Binder design against disease resistance RPP13-like protein 1

The target is disease resistance RPP13-like protein 1 from Fagales, possibly a single domain of it.

Target sequence: MLSKLTWSILISGLRNFESFEQQQQHDLLALQIDIKDCPNFMSFPYGGLRATNLTWFNIHNCTSLMSLPEKMHILLRSLKYLEIRDCPEIESFPEGGLPPTLIEISITNCEKLVASRMGWGLENLPSLAKLKIGGKSEDVKSFPEAGLLPNSLTHLTISDFPSMESLDKKCLRHLTSLRYLDIFRCPKFKFLPEEGLPVSLRYLEIMNVLC

Starting minibinder: DPKKQLLDIYEDKDGNYVVKNYRAEPDDYVVVARLVINEDGKVIDKKAKKVKADDEDLDVFDDDDDVDDDIDVDDMFGGLKVEAGKNKLSLTQD

All structures here are computer models, and effects on binding are predicted from them rather than measured.

Step 1. The binder takes F77M+K88R. Helical F77 grazes the target's W7, and K88, on strand 6, packs against the target's E21. Computed binding holds level, so the starting design stays. M77 remains peripheral, R88 adds a salt bridge to E21, and the binder's L91 gains a backbone hydrogen bond there, without evident benefit.

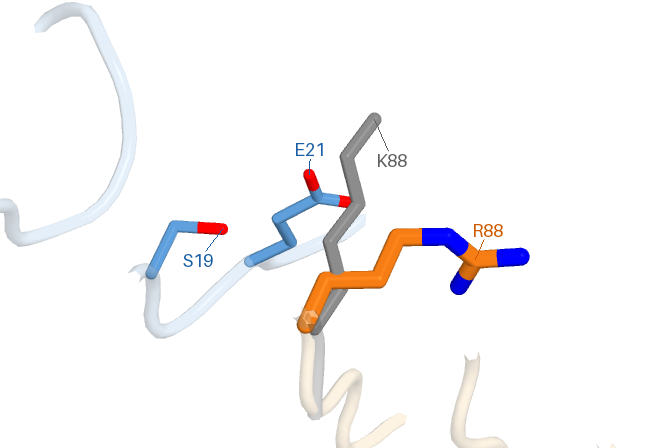
K88R beside target S19 and E21, with the old side chain gray, the new one orange and target residues blue. In every panel, a dashed line is a polar contact in that particular model; the text follows the consensus of the predictions, so the two can differ.

Step 2. Next comes I9Y+S90T. On binder strand 1, I9 makes backbone hydrogen bonds with target L10 and S12 and packs against I11; S90 contacts target E21. The pair is predicted to diminish binding sharply and is dropped. No reliable bound arrangement emerges. Tyrosine may be too bulky beside I11, though S90T could contribute.

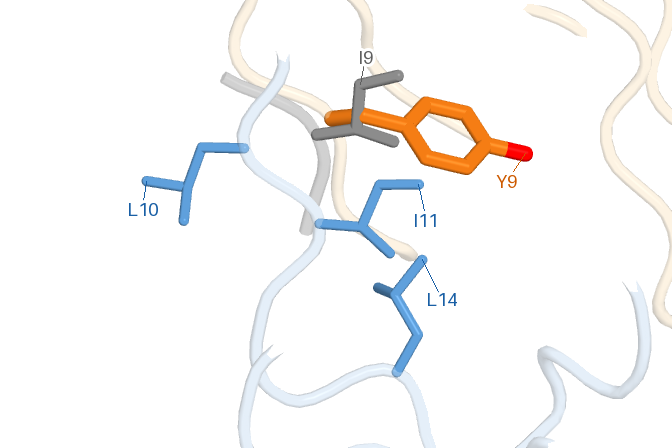
I9Y with target L10, I11 and L14.

Step 3. In K4T+S90N, the outgoing K4 of strand 1 only brushes target T6, S8 and L31, while S90 rests on target E21. Computed binding goes up, making this the best design so far. T4 hydrogen-bonds to target T6 and packs against T6 and W7. N90 still contacts E21, and binder L91 gains a backbone bond to it. Threonine's preference for strands may help, but neither mutation is tested alone.

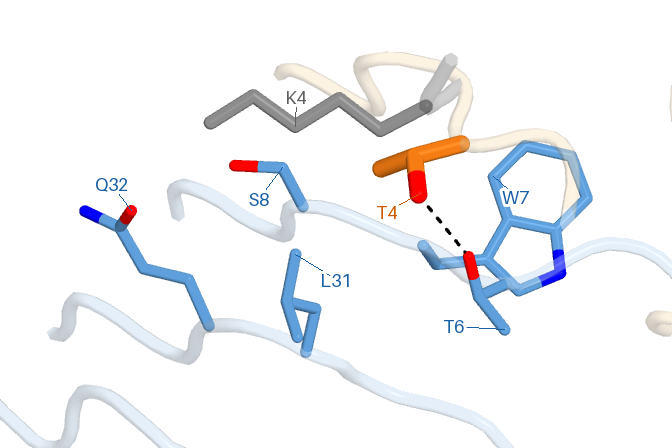
K4T among target T6, W7, S8, L31 and Q32.

Step 4. L6T+D8H alters strand 1, where L6 packs against target S8 and D8 skims target L10 and S12. Computed binding goes down, and neither mutation is kept. H8 packs on L10 and hydrogen-bonds to S12, but T6 hardly reaches S8. Losing the leucine's packing may outweigh what histidine adds.

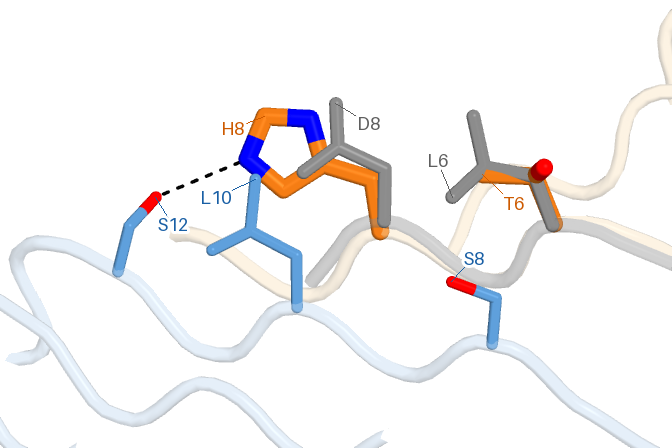
L6T and D8H with target S8, L10 and S12.

Step 5. Y10F+F77E replaces two peripheral binder residues: Y10 of strand 1 lightly touches target S12 and L14, and F77 grazes target W7. This is predicted to diminish binding and is set aside. The contacts remain equally faint and do not explain the drop. A charge at position 77 may disturb the binder's own packing.

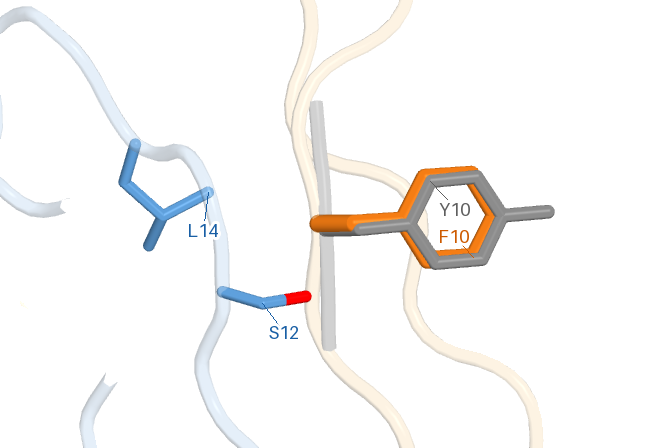
Y10F near target S12 and L14.

Step 6. L89Y+Q93E falls on strand 6. L89 packs against target I11 and F17 and pairs its backbone with S19 and E21; the backbone of Q93 hydrogen-bonds to target H26, and the residue also contacts L29. Computed binding goes down steeply, so the pair is discarded. The complex cannot be modelled with confidence. Tyrosine may overfill the leucine's hydrophobic site, although the new charge at 93 is also a suspect.

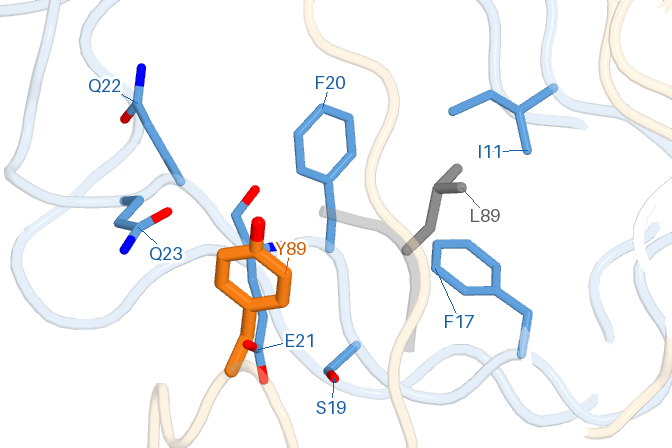
L89Y, overlaid on the earlier design's pose, with target residues including I11, F17 and F20.

Step 7. With K88Q+L89F, the binder exchanges the lysine against target E21 and the leucine against target I11 and F17. A large drop in computed binding rules the pair out. Again there is no dependable pose. Phenylalanine lacks tyrosine's hydroxyl, so ring size or shape is a plausible shared problem at 89, though each substitution has a companion mutation.

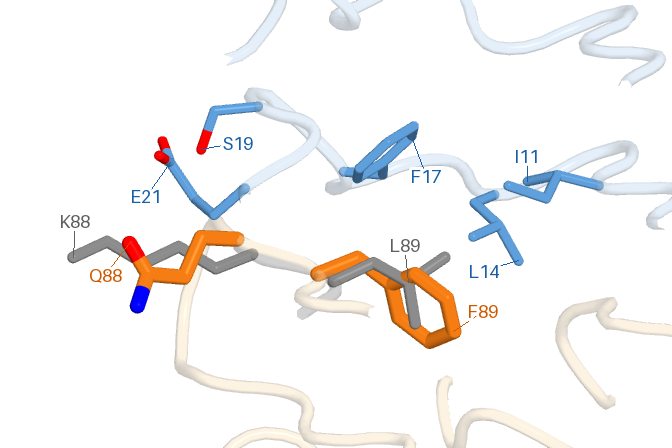
K88Q and L89F with target I11, L14, F17, S19 and E21.

Step 8. Y10T+F77W revisits the binder residues that brush target S12 and L14, and target W7, respectively. The combination is predicted to boost binding and becomes the best design so far. T10 retains the same faint contacts, and W77 lightly touches target L5 as well as W7. So small a difference hardly explains the gain; threonine may steady the strand, or tryptophan may improve packing within the binder.

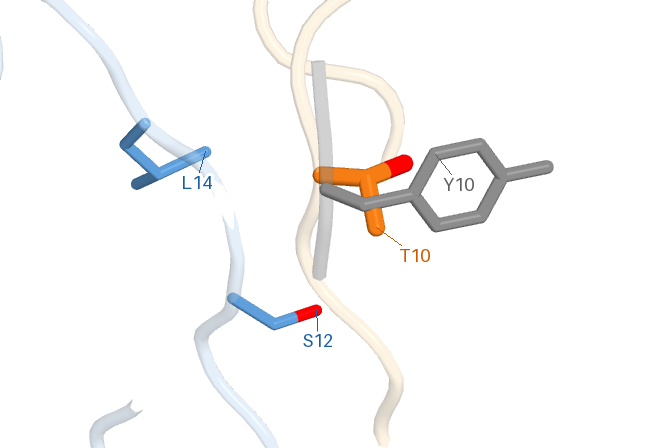
Y10T near target S12 and L14.

Step 9. The mutations are E11Q+L91V. Binder E11, on strand 1, packs against target L14 and R15, hydrogen-bonds to the R15 backbone and forms a salt bridge with R15. L91, on strand 6, packs against target I9 and F20 and pairs with the E21 backbone. Computed binding is essentially unchanged, and the pair is not adopted. Q11 loses only the salt bridge and V91 only the I9 contact, while binder L6 and I9 pick up target L10 and L14. The lost contacts appear dispensable or compensated.

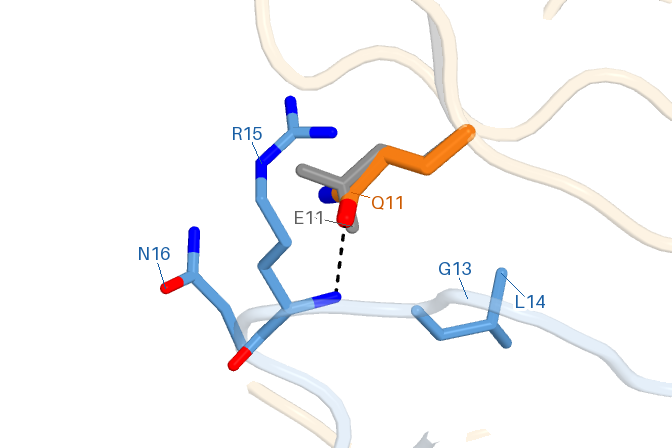
E11Q beside target G13, L14, R15 and N16.

Step 10. L6A+I9R replaces the binder side chains lying against target S8 and I11. The change is predicted to diminish binding greatly and is abandoned. No convincing docked structure results. Arginine brings length and charge to a hydrophobic contact, and alanine probably gives up packing; either could be responsible.

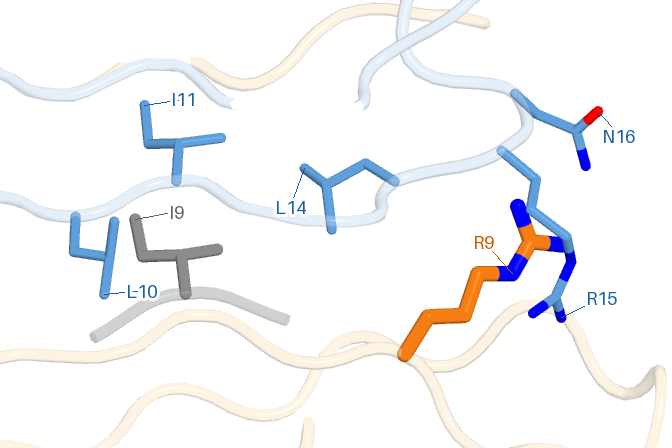
I9R, overlaid on the earlier design's pose, with target L10, I11, L14, R15 and N16.

Step 11. T4S+N90S removes the binder threonine that bonds to target T6 and packs on T6 and W7, and restores serine where N90 meets target E21. Computed binding stays about the same, so T4 and N90 remain. S4 hydrogen-bonds to target S8 and packs against W7 and L31, while S90 scarcely touches E21. Binder K3 loses a backbone bond to target T6, and L6 gains contact with target L10. Either small hydroxyl side chain seems workable at position 4.

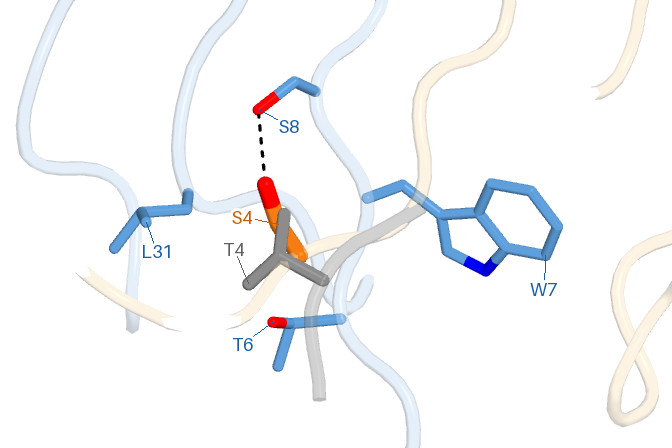
T4S among target T6, W7, S8 and L31.

Step 12. I9W+E11W puts tryptophans in place of the binder residues contacting target I11, and target L14 and R15. Computed binding goes down by a wide margin, and both are rejected. The binder has no trustworthy placement. As with tyrosine and arginine, a larger residue at 9 may crowd the strand pairing, though W11 could also interfere.

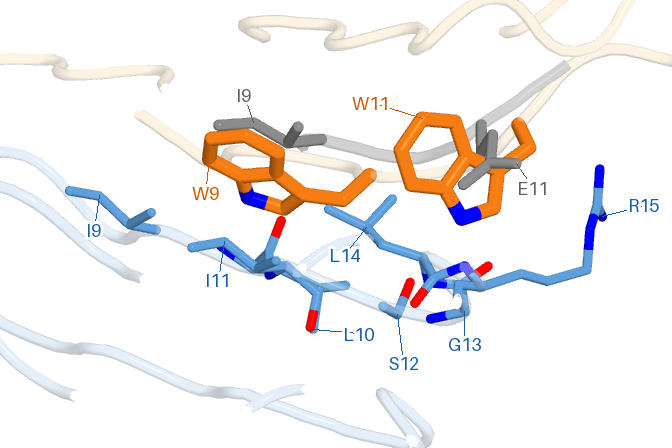
I9W and E11W, overlaid on the earlier design's pose, along target I9 through R15.

Step 13. In L80M+N87G, the original L80 of strand 5 packs against target W7, and loop residue N87 packs on target E18 while making backbone bonds with E18 and S19. The prediction shows no real change in binding, and the best design so far stands. M80 reaches target L28 as well as W7. G87 loses the packing but keeps the backbone bonds, which may be this position's main contribution.

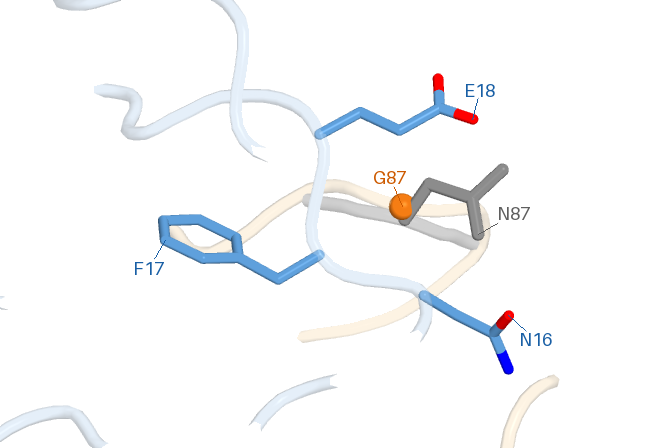
N87G beside target N16, F17 and E18.

Step 14. Q5A+L7I sits in the middle of strand 1. Q5 packs against target L5 and W7, with backbone bonds to T6 and S8; binder L7 packs against target W7 and I9, with backbone bonds to S8 and L10. These mutations are predicted to diminish binding severely and are not retained. Only the contact with L5 disappears, which leaves the size of the drop largely unexplained. A shorter side chain at 5 or altered branching at 7 may fit less closely around W7.

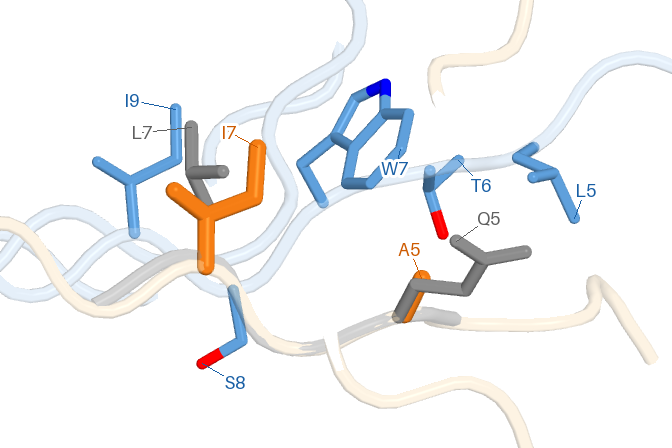
Q5A and L7I along target L5 through I9.

Step 15. N87D+N90K puts charges on the binder residues against target E18 and E21. Computed binding shows little movement, so both asparagines stay. D87 keeps its packing and backbone bonds despite the like charge of E18, and K90 contacts target Q23 as well as E21. Both positions seem tolerant, unless opposing effects cancel.

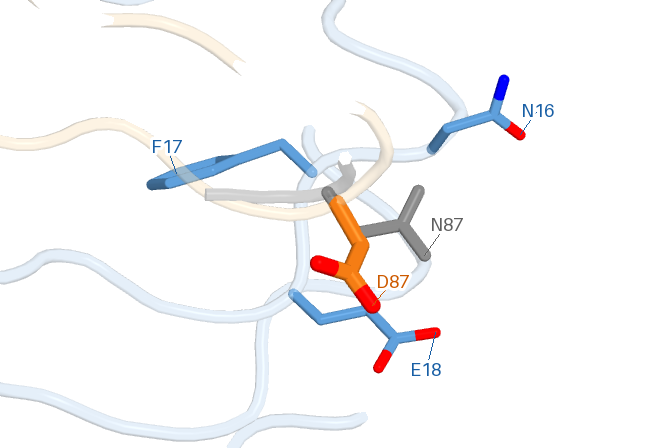
N87D beside target N16, F17 and E18.

Step 16. L7Y+E11Y replaces the binder leucine against target W7 and I9 and the glutamate against target L14 and R15. Down goes computed binding, by a large amount, and the pair is left behind. The model finds no credible binding mode. Tyrosine may not fit the leucine's site, though a ring at 11 is also common to this step and step 12.

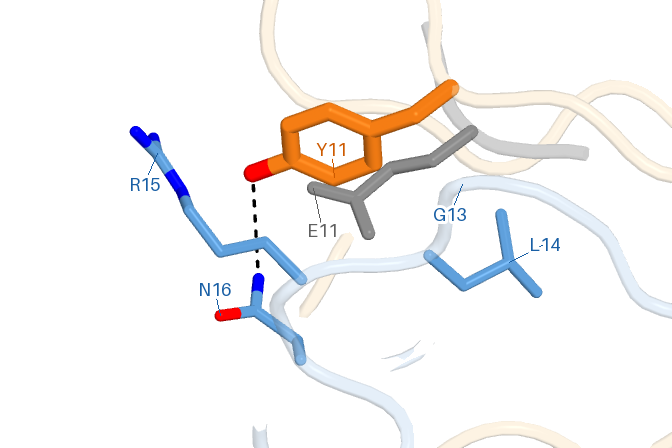
E11Y beside target G13, L14, R15 and N16.

Step 17. E11G+A33V removes the side chain that salt-bridges to target R15 and packs on L14, and enlarges A33 of strand 3, which has no persistent target contact. The pair is predicted to boost binding and is kept. G11 only brushes target S12, G13 and L14, and V33 makes no lasting contact, so the contacts do not explain the gain. Glycine may ease the local backbone, or valine may stabilize the binder's sheet.

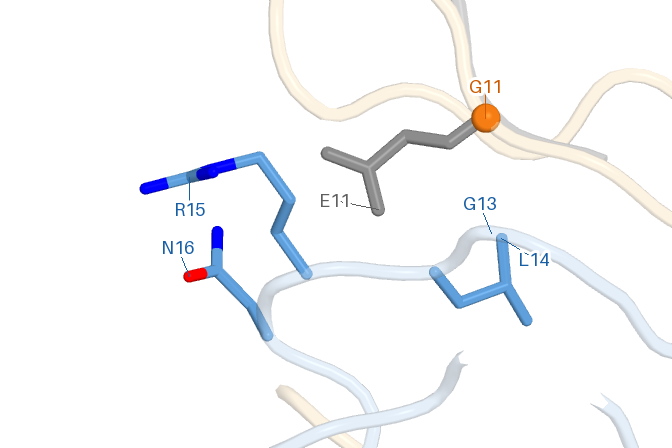
E11G beside target G13, L14, R15 and N16.

The best design overall carries K4T+Y10T+E11G+A33V+F77W+S90N. Its interface is modelled with confidence, and its predicted binding is far stronger than that of the starting design.

Final sequence: DPKTQLLDITGDKDGNYVVKNYRAEPDDYVVVVRLVINEDGKVIDKKAKKVKADDEDLDVFDDDDDVDDDIDVDDMWGGLKVEAGKNKLNLTQD

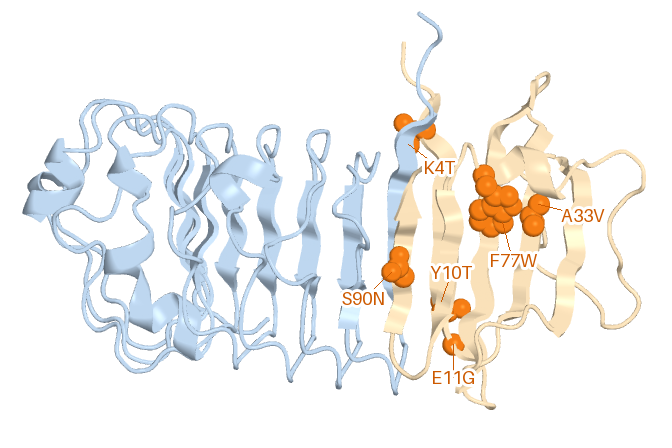
The final complex, with the target pale blue, the binder pale orange and side chains that differ from the start as orange spheres.

The predictions favor a binder that pairs backbones with two stretches of the target: strand 1 with target K4 to S12, and residues 87 to 91 with target E18 to E21. They favor retaining binder Q5 and L7 around target W7, L6 against S8, I9 against I11, and L89 against I11 and F17. Binder L91 covers target I9, F20 and L28, though valine is tolerated, as is methionine for binder L80 against W7.

At the margins, the favored designs have a small hydroxyl side chain at 4, threonine at 10, glycine at 11, valine at 33 and tryptophan at 77, all introduced in pairs, so individual credit is uncertain. Positions 87 and 90 accept varied residues, and salt bridges to target R15 or E21 show no clear predicted benefit. The changes to avoid are aromatic rings at binder 7, 9, 11 and 89, arginine at 9, shorter side chains at 6, and even the modest-looking Q5A+L7I.